Designing a minibinder against a plasmid stabilization protein

How can a small helical protein fit a surface that mixes oily side chains, which favor burial, with charged ones, which need water or a polar partner? That is the problem posed by this site, formed from helices and a strand of a plasmid stabilization protein from the Rhizobium/Agrobacterium group.

The target sequence is MKLRFTPDAVRDLEELRDWLMPRSPSGHRHVVSAIRAALLRIQDQPQSGRPTARPDIREAIEPRYGFILPYTVRGNVLWVLRVYNARRHPLIWTDDSFG

The starting 70-residue binder is MLSEKILDGARALRLAFEMFPDAGEKLEEEVEEFKEFVAERAEKEGLDVDPDELAQSLYNELKDYLEAQQ

Predicted starting complex, target first:
């Protein structure tokens, strides 16, 4: 199944990179790696995300840093709709207490 | 001038290879799909753009990026 990012999801990831890369390049690599692992899981198992109020939208949860990845499947394409953190404070996202 | 949809497509493709550099074997396929998308948008919107030139530029950028990651 092909994985694609909506313009909103691209913006979310670019904002994360622009904020985190100058502050902690290694933290950015770790966060990206965790997001990538969550994306590979839903690409392999598109029904594994939790349901939402919208019947065509599911959410993958990235458990290490708390990212939420809403997505929808249209044909043979998995569309990642957003990439955002359920916690709103960026410094908590890079805190080593998560791992 | 380029439409926002073409720019969004280029951004999304670049991000995909940044996120999945191991998918570098698919670079030619993905850039070819991007070129087809550009050609379709240019015809639909009457844009004066060269899809081959844009696709070649993006291919070179991503190929250089992927080689630097290895």
């Amino acid at each position: 199944m092909k994985l694609r990012f909506t313009p909103d999801a691209v913006r979310d990831l670019e904002e994360l990179r622009d904020w985190l890369m100058p502050r902690s390049p290694s933290g950015h690599r770790h966060v990206v790696s965790a997001i990538r692992a969550a994306l590979l899981r839903i690409q392999d198992q598109p029904q594994s995300g939790r349901p939402t109020a919208r019947p065509d939208i599911r959410e993958a949860i990235e458990p290490r840093y708390g990212f939420i990845l809403p997505y929808t499947v249209r044909g043979n394409v998995l569309w990642v709709l957003r990439v955002y953190n359920a916690r709103r404070h960026p410094l908590i996202w890079t805190d080593d207490s998560f791992g | 001038m380029l439409s926002e949809k073409i720019l969004d497509g280029a951004r999304a493709l670049r991000l995909a290879f940044e996120m999945f550099p191991d998918a570098g074997e698919k670079l030619e396929e993905e850039v070819e799909e991007f070129k087809e998308f550009v050609a379709e948008r240019a015809e639909k919107e009457g844009l004066d753009v060269d899809p081959d030139e844009l696709a070649q530029s993006l291919y070179n950028e991503l190929k250089d990026y992927l080689e630097a990651q290895q």

All structures and outcomes here are computed, and none has been checked by experiment. Substitutions are always in the binder, and each mutant is made from, and compared with, the best design so far.

How does E30Y change affinity, given that binder Glu30, on the second helix, forms a salt bridge with target Arg4? The prediction is lower affinity, with no reliable bound pose. Losing the charge pair may be costly in this setting.

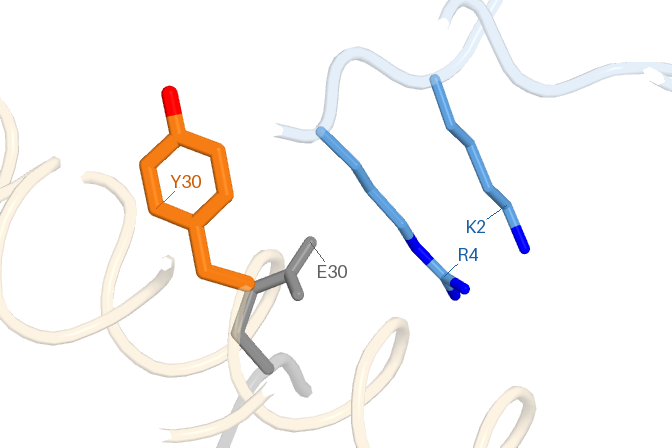
E30Y near target Lys2 and Arg4, with the old side chain gray, the new one orange and target residues blue. Throughout, dashed lines are the polar contacts of just the one model drawn; some don't hold up in repeat predictions, and the text doesn't count them.

Binder Glu33, also on the second helix, pairs with target Lys2 and Arg4 and rests against Lys2. Would E33D impair recognition? No, predicted recognition holds about steady. The shorter aspartate keeps both salt bridges, which probably explains the tolerance. Glu33 stays.

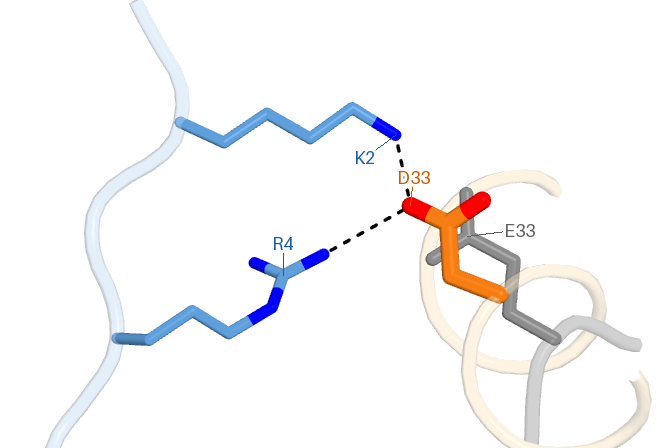
E33D beside target Lys2 and Arg4.

Binder Phe20, in a loop, nestles against target Phe5, Arg36, Leu39 and Leu40. On a budget that covers only improved binders, does F20N qualify? It doesn't; predicted binding falls, and the binder's placement becomes uncertain. A small polar amide likely suits this largely hydrophobic patch poorly.

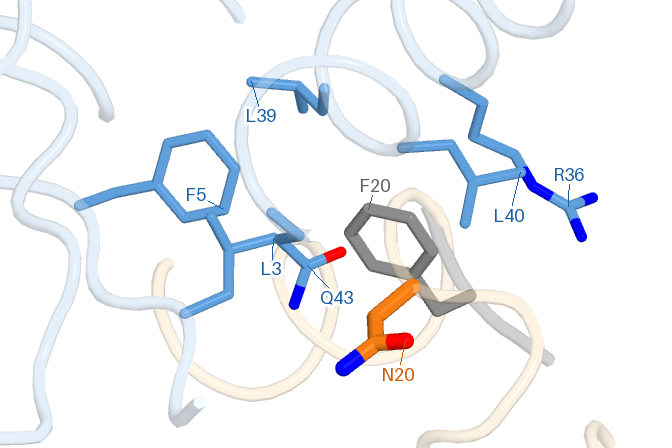
F20N among target Leu3, Phe5, Arg36, Leu39 and Leu40.

Binder Ala12, on the first helix, only grazes target Phe5 and Val10. What does A12E do to affinity? Predicted affinity rises greatly, and this becomes the best design so far. Glu12 lies against target Arg4, Phe5 and Val10, forms a salt bridge with Arg4 and accepts a hydrogen bond from the Phe5 backbone, probably anchoring the helix to the strand. Binder Glu30 and Glu33 give up their bridges to Arg4, while binder Phe20 reaches target Leu3.

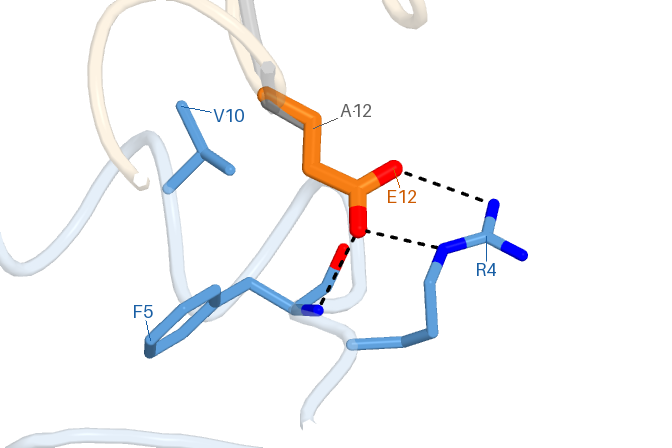
A12E beside target Arg4, Phe5 and Val10.

Binder Met19, on the first helix, contacts target Leu13, Val32, Ile35 and Arg36, with a backbone hydrogen bond to the last. Is it true that M19E would impair recognition? Yes, the predicted loss is large, and no dependable pose emerges. Burying a charge among these nonpolar groups is the likely penalty.

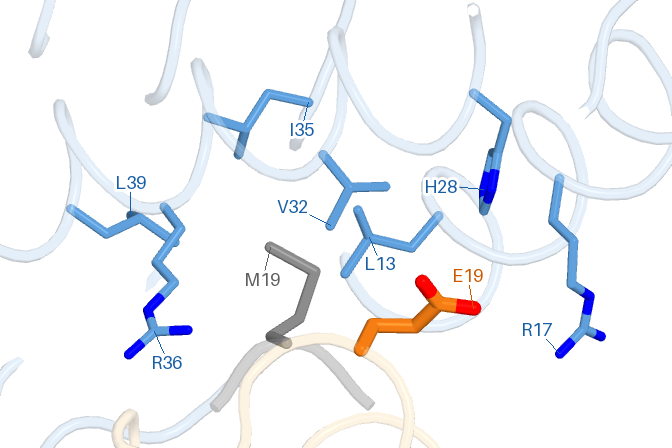
M19E among target Leu13, Val32, Ile35 and Arg36.

Binder Glu12 holds the target strand, Leu15 touches target Val10 and Leu13, and binder Glu30 now pairs with target Lys2. Does combining E12Y, L15V and E30H earn a place among improved binders? No, predicted binding drops sharply, leaving no trustworthy pose. Removing two salt bridges may contribute, but the three effects cannot be separated.

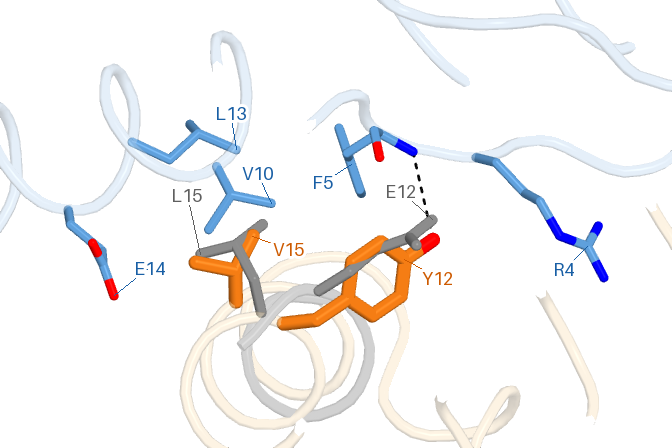
E12Y and L15V near target Arg4, Phe5, Val10 and Leu13.

How does E30Y alone affect affinity now that binder Glu30 pairs with target Lys2? Predicted affinity falls steeply. The tyrosine finds no lasting contact, so in this design the salt bridge seems to be lost without compensation.

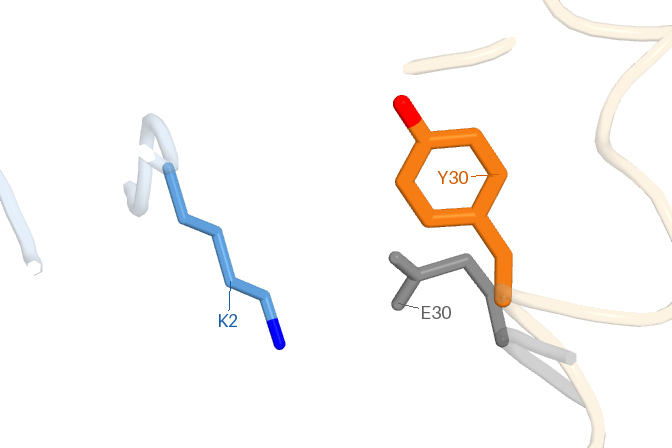
E30Y beside target Lys2.

Binder Ala16, on the first helix, just brushes target Phe5. Would A16Y harm recognition? No, predicted recognition improves, and the substitution is carried forward. Tyr16 itself still hardly meets Phe5, but binder Phe20 now settles against that ring, so the benefit may be indirect.

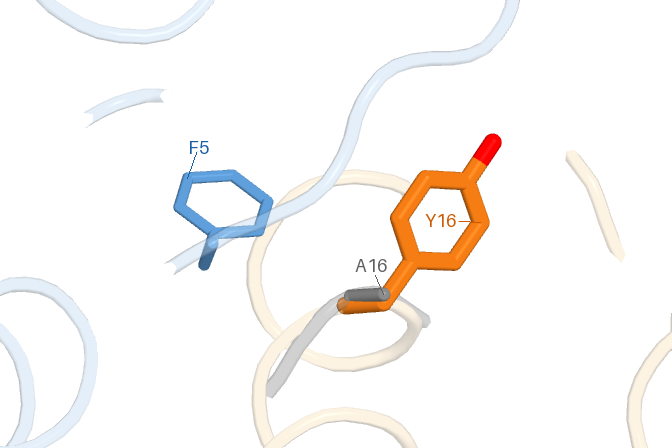
A16Y beside target Phe5.

Binder Glu12 bridges to target Arg4, binder Leu15 touches target Val10 and Leu13, and Ala23, in the binder's loop, has no stable partner. Do E12Y, L15A and A23E together qualify as an improvement? They don't; predicted binding declines. Tyr12 leans on target Arg4 and Phe5 without the polar bonds, Ala15 retains only target Val10, and Glu23 stays unengaged. Binder Met19 gains target Phe5 and Leu39, while binder Glu30 loses its bridge. The missing polar bonds plausibly outweigh the added packing.

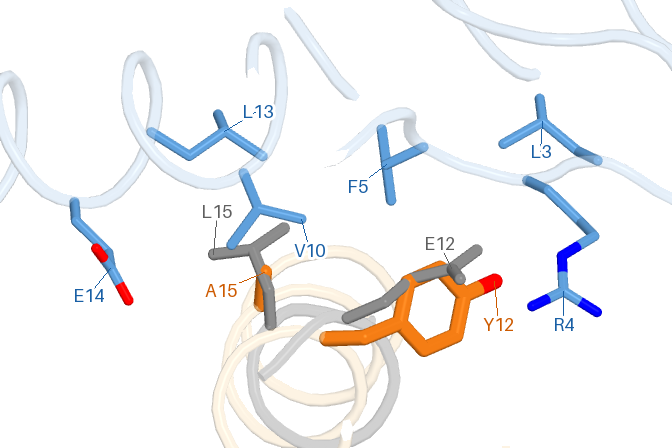
E12Y and L15A near target Arg4, Phe5, Val10 and Leu13.

Binder Glu18, on the first helix, lies along target Arg17 in a salt bridge. How does E18Q change affinity? It is predicted to stay about the same. Glutamine hydrogen-bonds to Arg17, suggesting that a neutral polar partner suffices. Glu18 is retained.

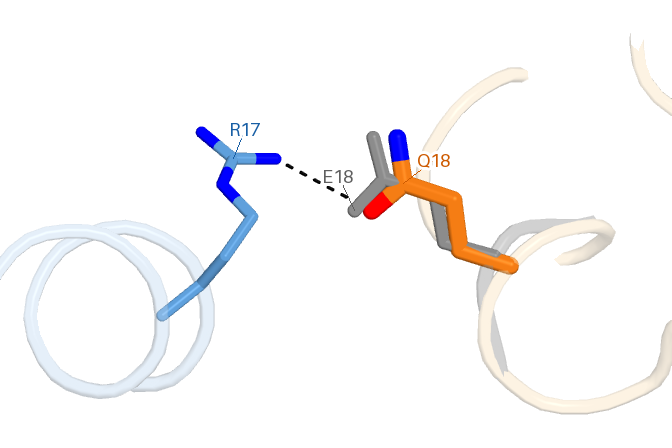
E18Q beside target Arg17.

The binder's Asp8 touches target Pro7, its Leu15 touches target Val10 and Leu13, and its Glu30 pairs with target Lys2. Would D8A, L15A and E30Y together impair recognition? No, predicted recognition improves, and all three enter the best design so far. Ala8 makes no steady contact, Ala15 keeps target Val10, and Tyr30 rests on target Lys2. Binder Tyr16 and Met19 now pack against target Phe5, and Met19 also against target Leu39. Smaller side chains may let the helix settle closer, though no single substitution can take the credit. E30Y was unfavorable alone, so either its effect depends on context or the others outweigh it.

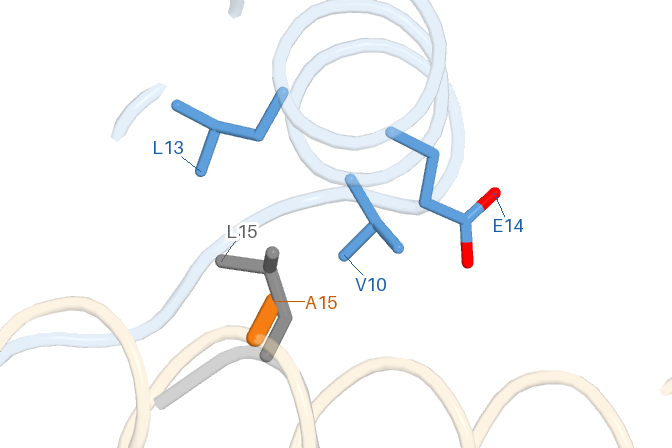
L15A near target Val10, Leu13 and Glu14.

The binder's Glu12 and Glu33 pair with target Arg4 and Lys2 respectively, and its Phe20 covers the patch around target Leu39. Is a mutant with E12M, F20A and E33R worth funding as a better binder? No, predicted binding is far weaker, with no convincing pose. Lost packing, lost salt bridges and a positive charge near Lys2 could all contribute.

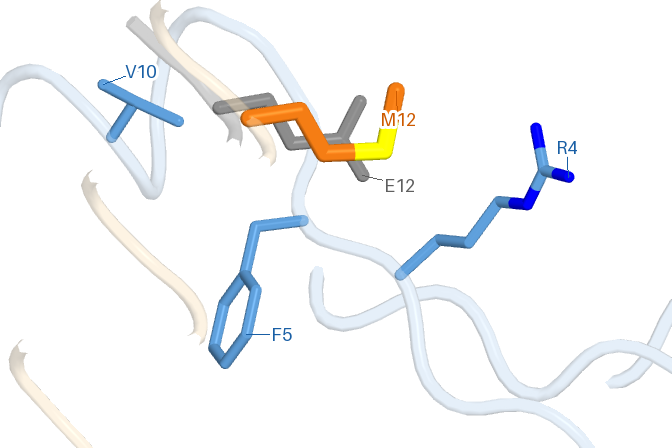
E12M beside target Arg4, Phe5 and Val10.

What happens to affinity with E12G, which removes the side chain bonded to target Arg4 and the Phe5 backbone? Predicted affinity plunges. Gly12 scarcely reaches target Val10, and binder Tyr16 and Phe20 lose their packing against target Phe5. New salt bridges from binder Glu29 and Glu33 to target Lys2 and Arg4 apparently cannot compensate.

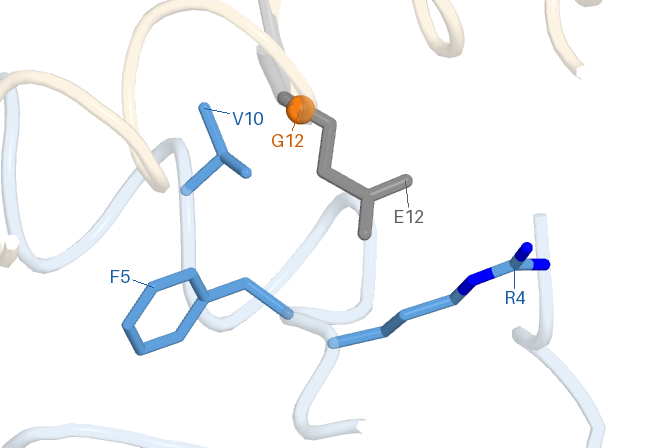
E12G beside target Arg4, Phe5 and Val10.

Besides its polar bonds, binder Glu12 packs against target Arg4, Phe5 and Val10. Is it true that E12Y alone would impair recognition? Yes, predicted recognition suffers greatly. Tyrosine touches the same three residues but makes neither the salt bridge nor the backbone hydrogen bond, suggesting that packing alone is insufficient.

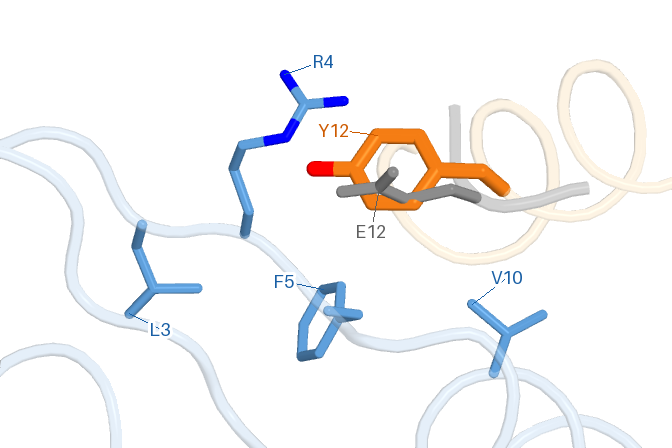
E12Y near target Leu3, Arg4, Phe5 and Val10.

Binder Tyr16 rests against target Phe5. If only gains count, does Y16I make the cut? It doesn't; predicted binding is much weaker. Isoleucine also packs against Phe5, so the contacts do not explain the difference.

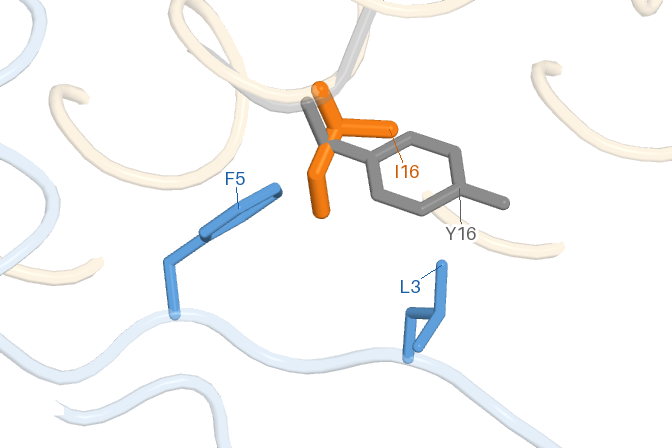
Y16I beside target Leu3 and Phe5.

Binder Arg11 pairs with target Glu14 near the target's own Arg11, binder Met19 fills the hydrophobic patch around target Ile35, and binder Pro21 skims target Arg36. How do R11M, M19K and P21N together change affinity? Predicted affinity drops greatly, and the binder cannot be placed reliably. As with M19E, a charge at position 19 is a plausible cause, though it is not isolated here.

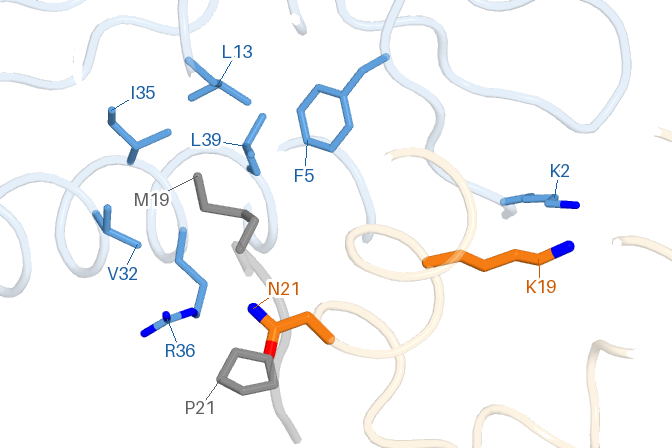
M19K and P21N laid onto the earlier design's pose, near target Leu13, Val32, Ile35 and Arg36.

Would E12V weaken recognition, given binder Glu12's contacts with target Arg4, Phe5 and Val10? Yes, predicted recognition worsens. Valine keeps only Val10, while binder Glu29 and Glu33 pick up target Lys2 and Arg4. The loss is milder than with glycine or tyrosine, perhaps because some packing and the substitute bridges occur together.

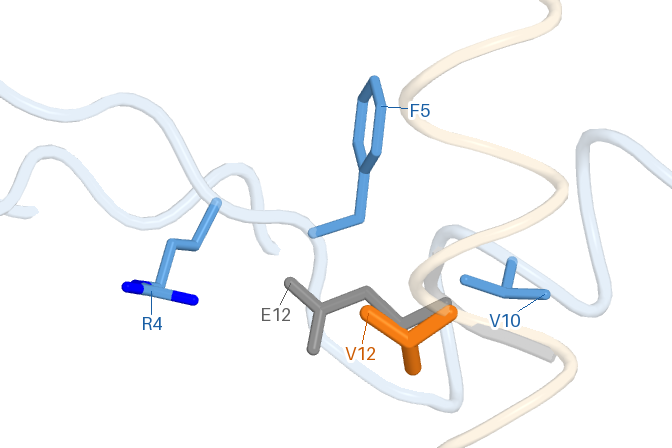
E12V beside target Arg4, Phe5 and Val10.

The binder's Glu12 holds the target strand, its Ala15 touches target Val10, and its Phe20 contacts target Leu3, Phe5, Arg36, Leu39 and Leu40. Do E12P, A15G and F20L together merit a budget reserved for improvements? No, predicted binding falls heavily, with no credible pose. Proline and glycine may destabilize the first helix, on top of the lost carboxylate and aromatic ring.

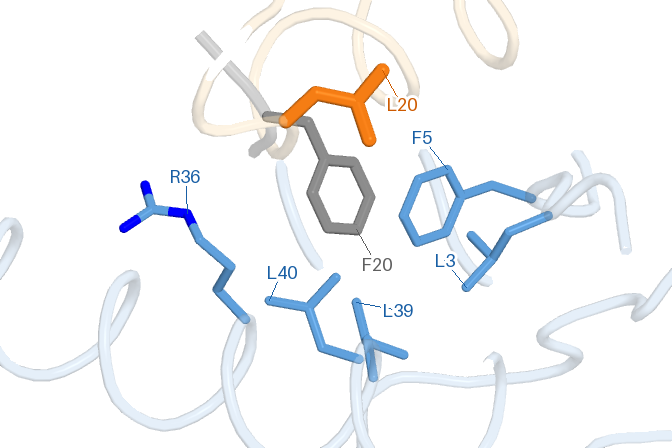
F20L laid onto the earlier design's pose, among target Leu3, Phe5, Arg36, Leu39 and Leu40.

Binder Glu12 pairs with target Arg4, while binder Ala15 and Tyr16 touch target Val10 and Phe5 respectively. How does affinity respond to E12D, A15K and Y16H? It is predicted to fall sharply, and the bound arrangement is uncertain. Aspartate may be too short, lysine too bulky or histidine too polar, but this mutant cannot tell these apart.

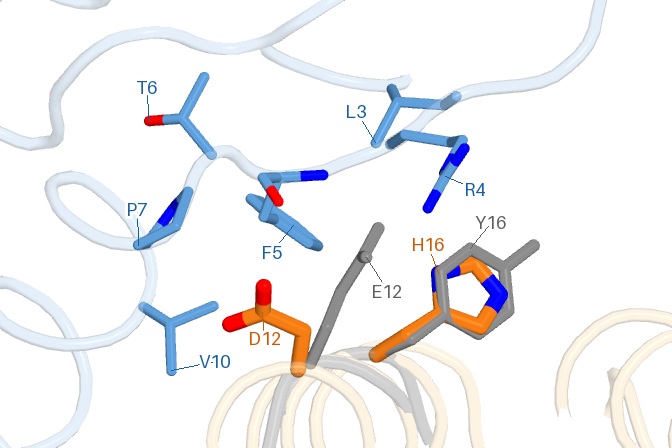
E12D and Y16H near target Leu3, Arg4, Phe5 and Val10.

The best design overall carries D8A, A12E, L15A, A16Y and E30Y. It has a confidently modelled interface and is predicted to bind far better than the start.

Its sequence is MLSEKILAGARELRAYFEMFPDAGEKLEEYVEEFKEFVAERAEKEGLDVDPDELAQSLYNELKDYLEAQQ

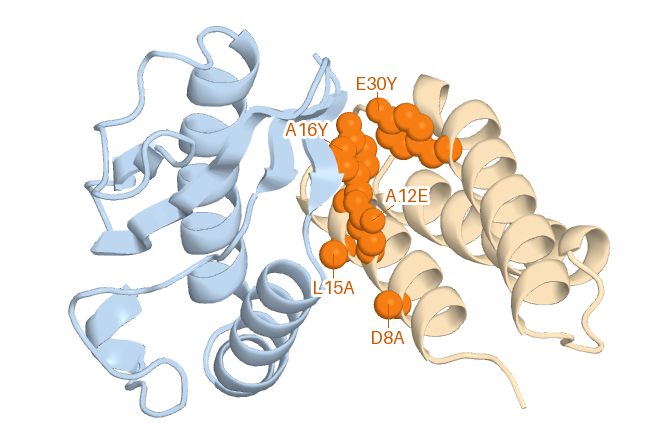
The whole final complex, with the target pale blue, the binder pale orange and side chains that differ from the start as orange spheres.

Against this target, the predictions favor a polar anchor beside a hydrophobic cluster. The anchor is glutamate at binder position 12, reaching both target Arg4 and the Phe5 backbone. The cluster is binder Met19 and Phe20, covering nonpolar surface on the target's helices and strand, together with Tyr16, which is preferred to alanine or isoleucine next to target Phe5.

Around this core, alanines at binder positions 8 and 15 and tyrosine at 30 are favored as a set. The edges appear more forgiving: position 18 accepts glutamate or glutamine opposite target Arg17, and position 33 accepts either acid near target Lys2, at least in the starting design. The predictions argue against replacing binder Glu12, putting a charge at position 19, or trading the ring at position 20 for a small polar side chain.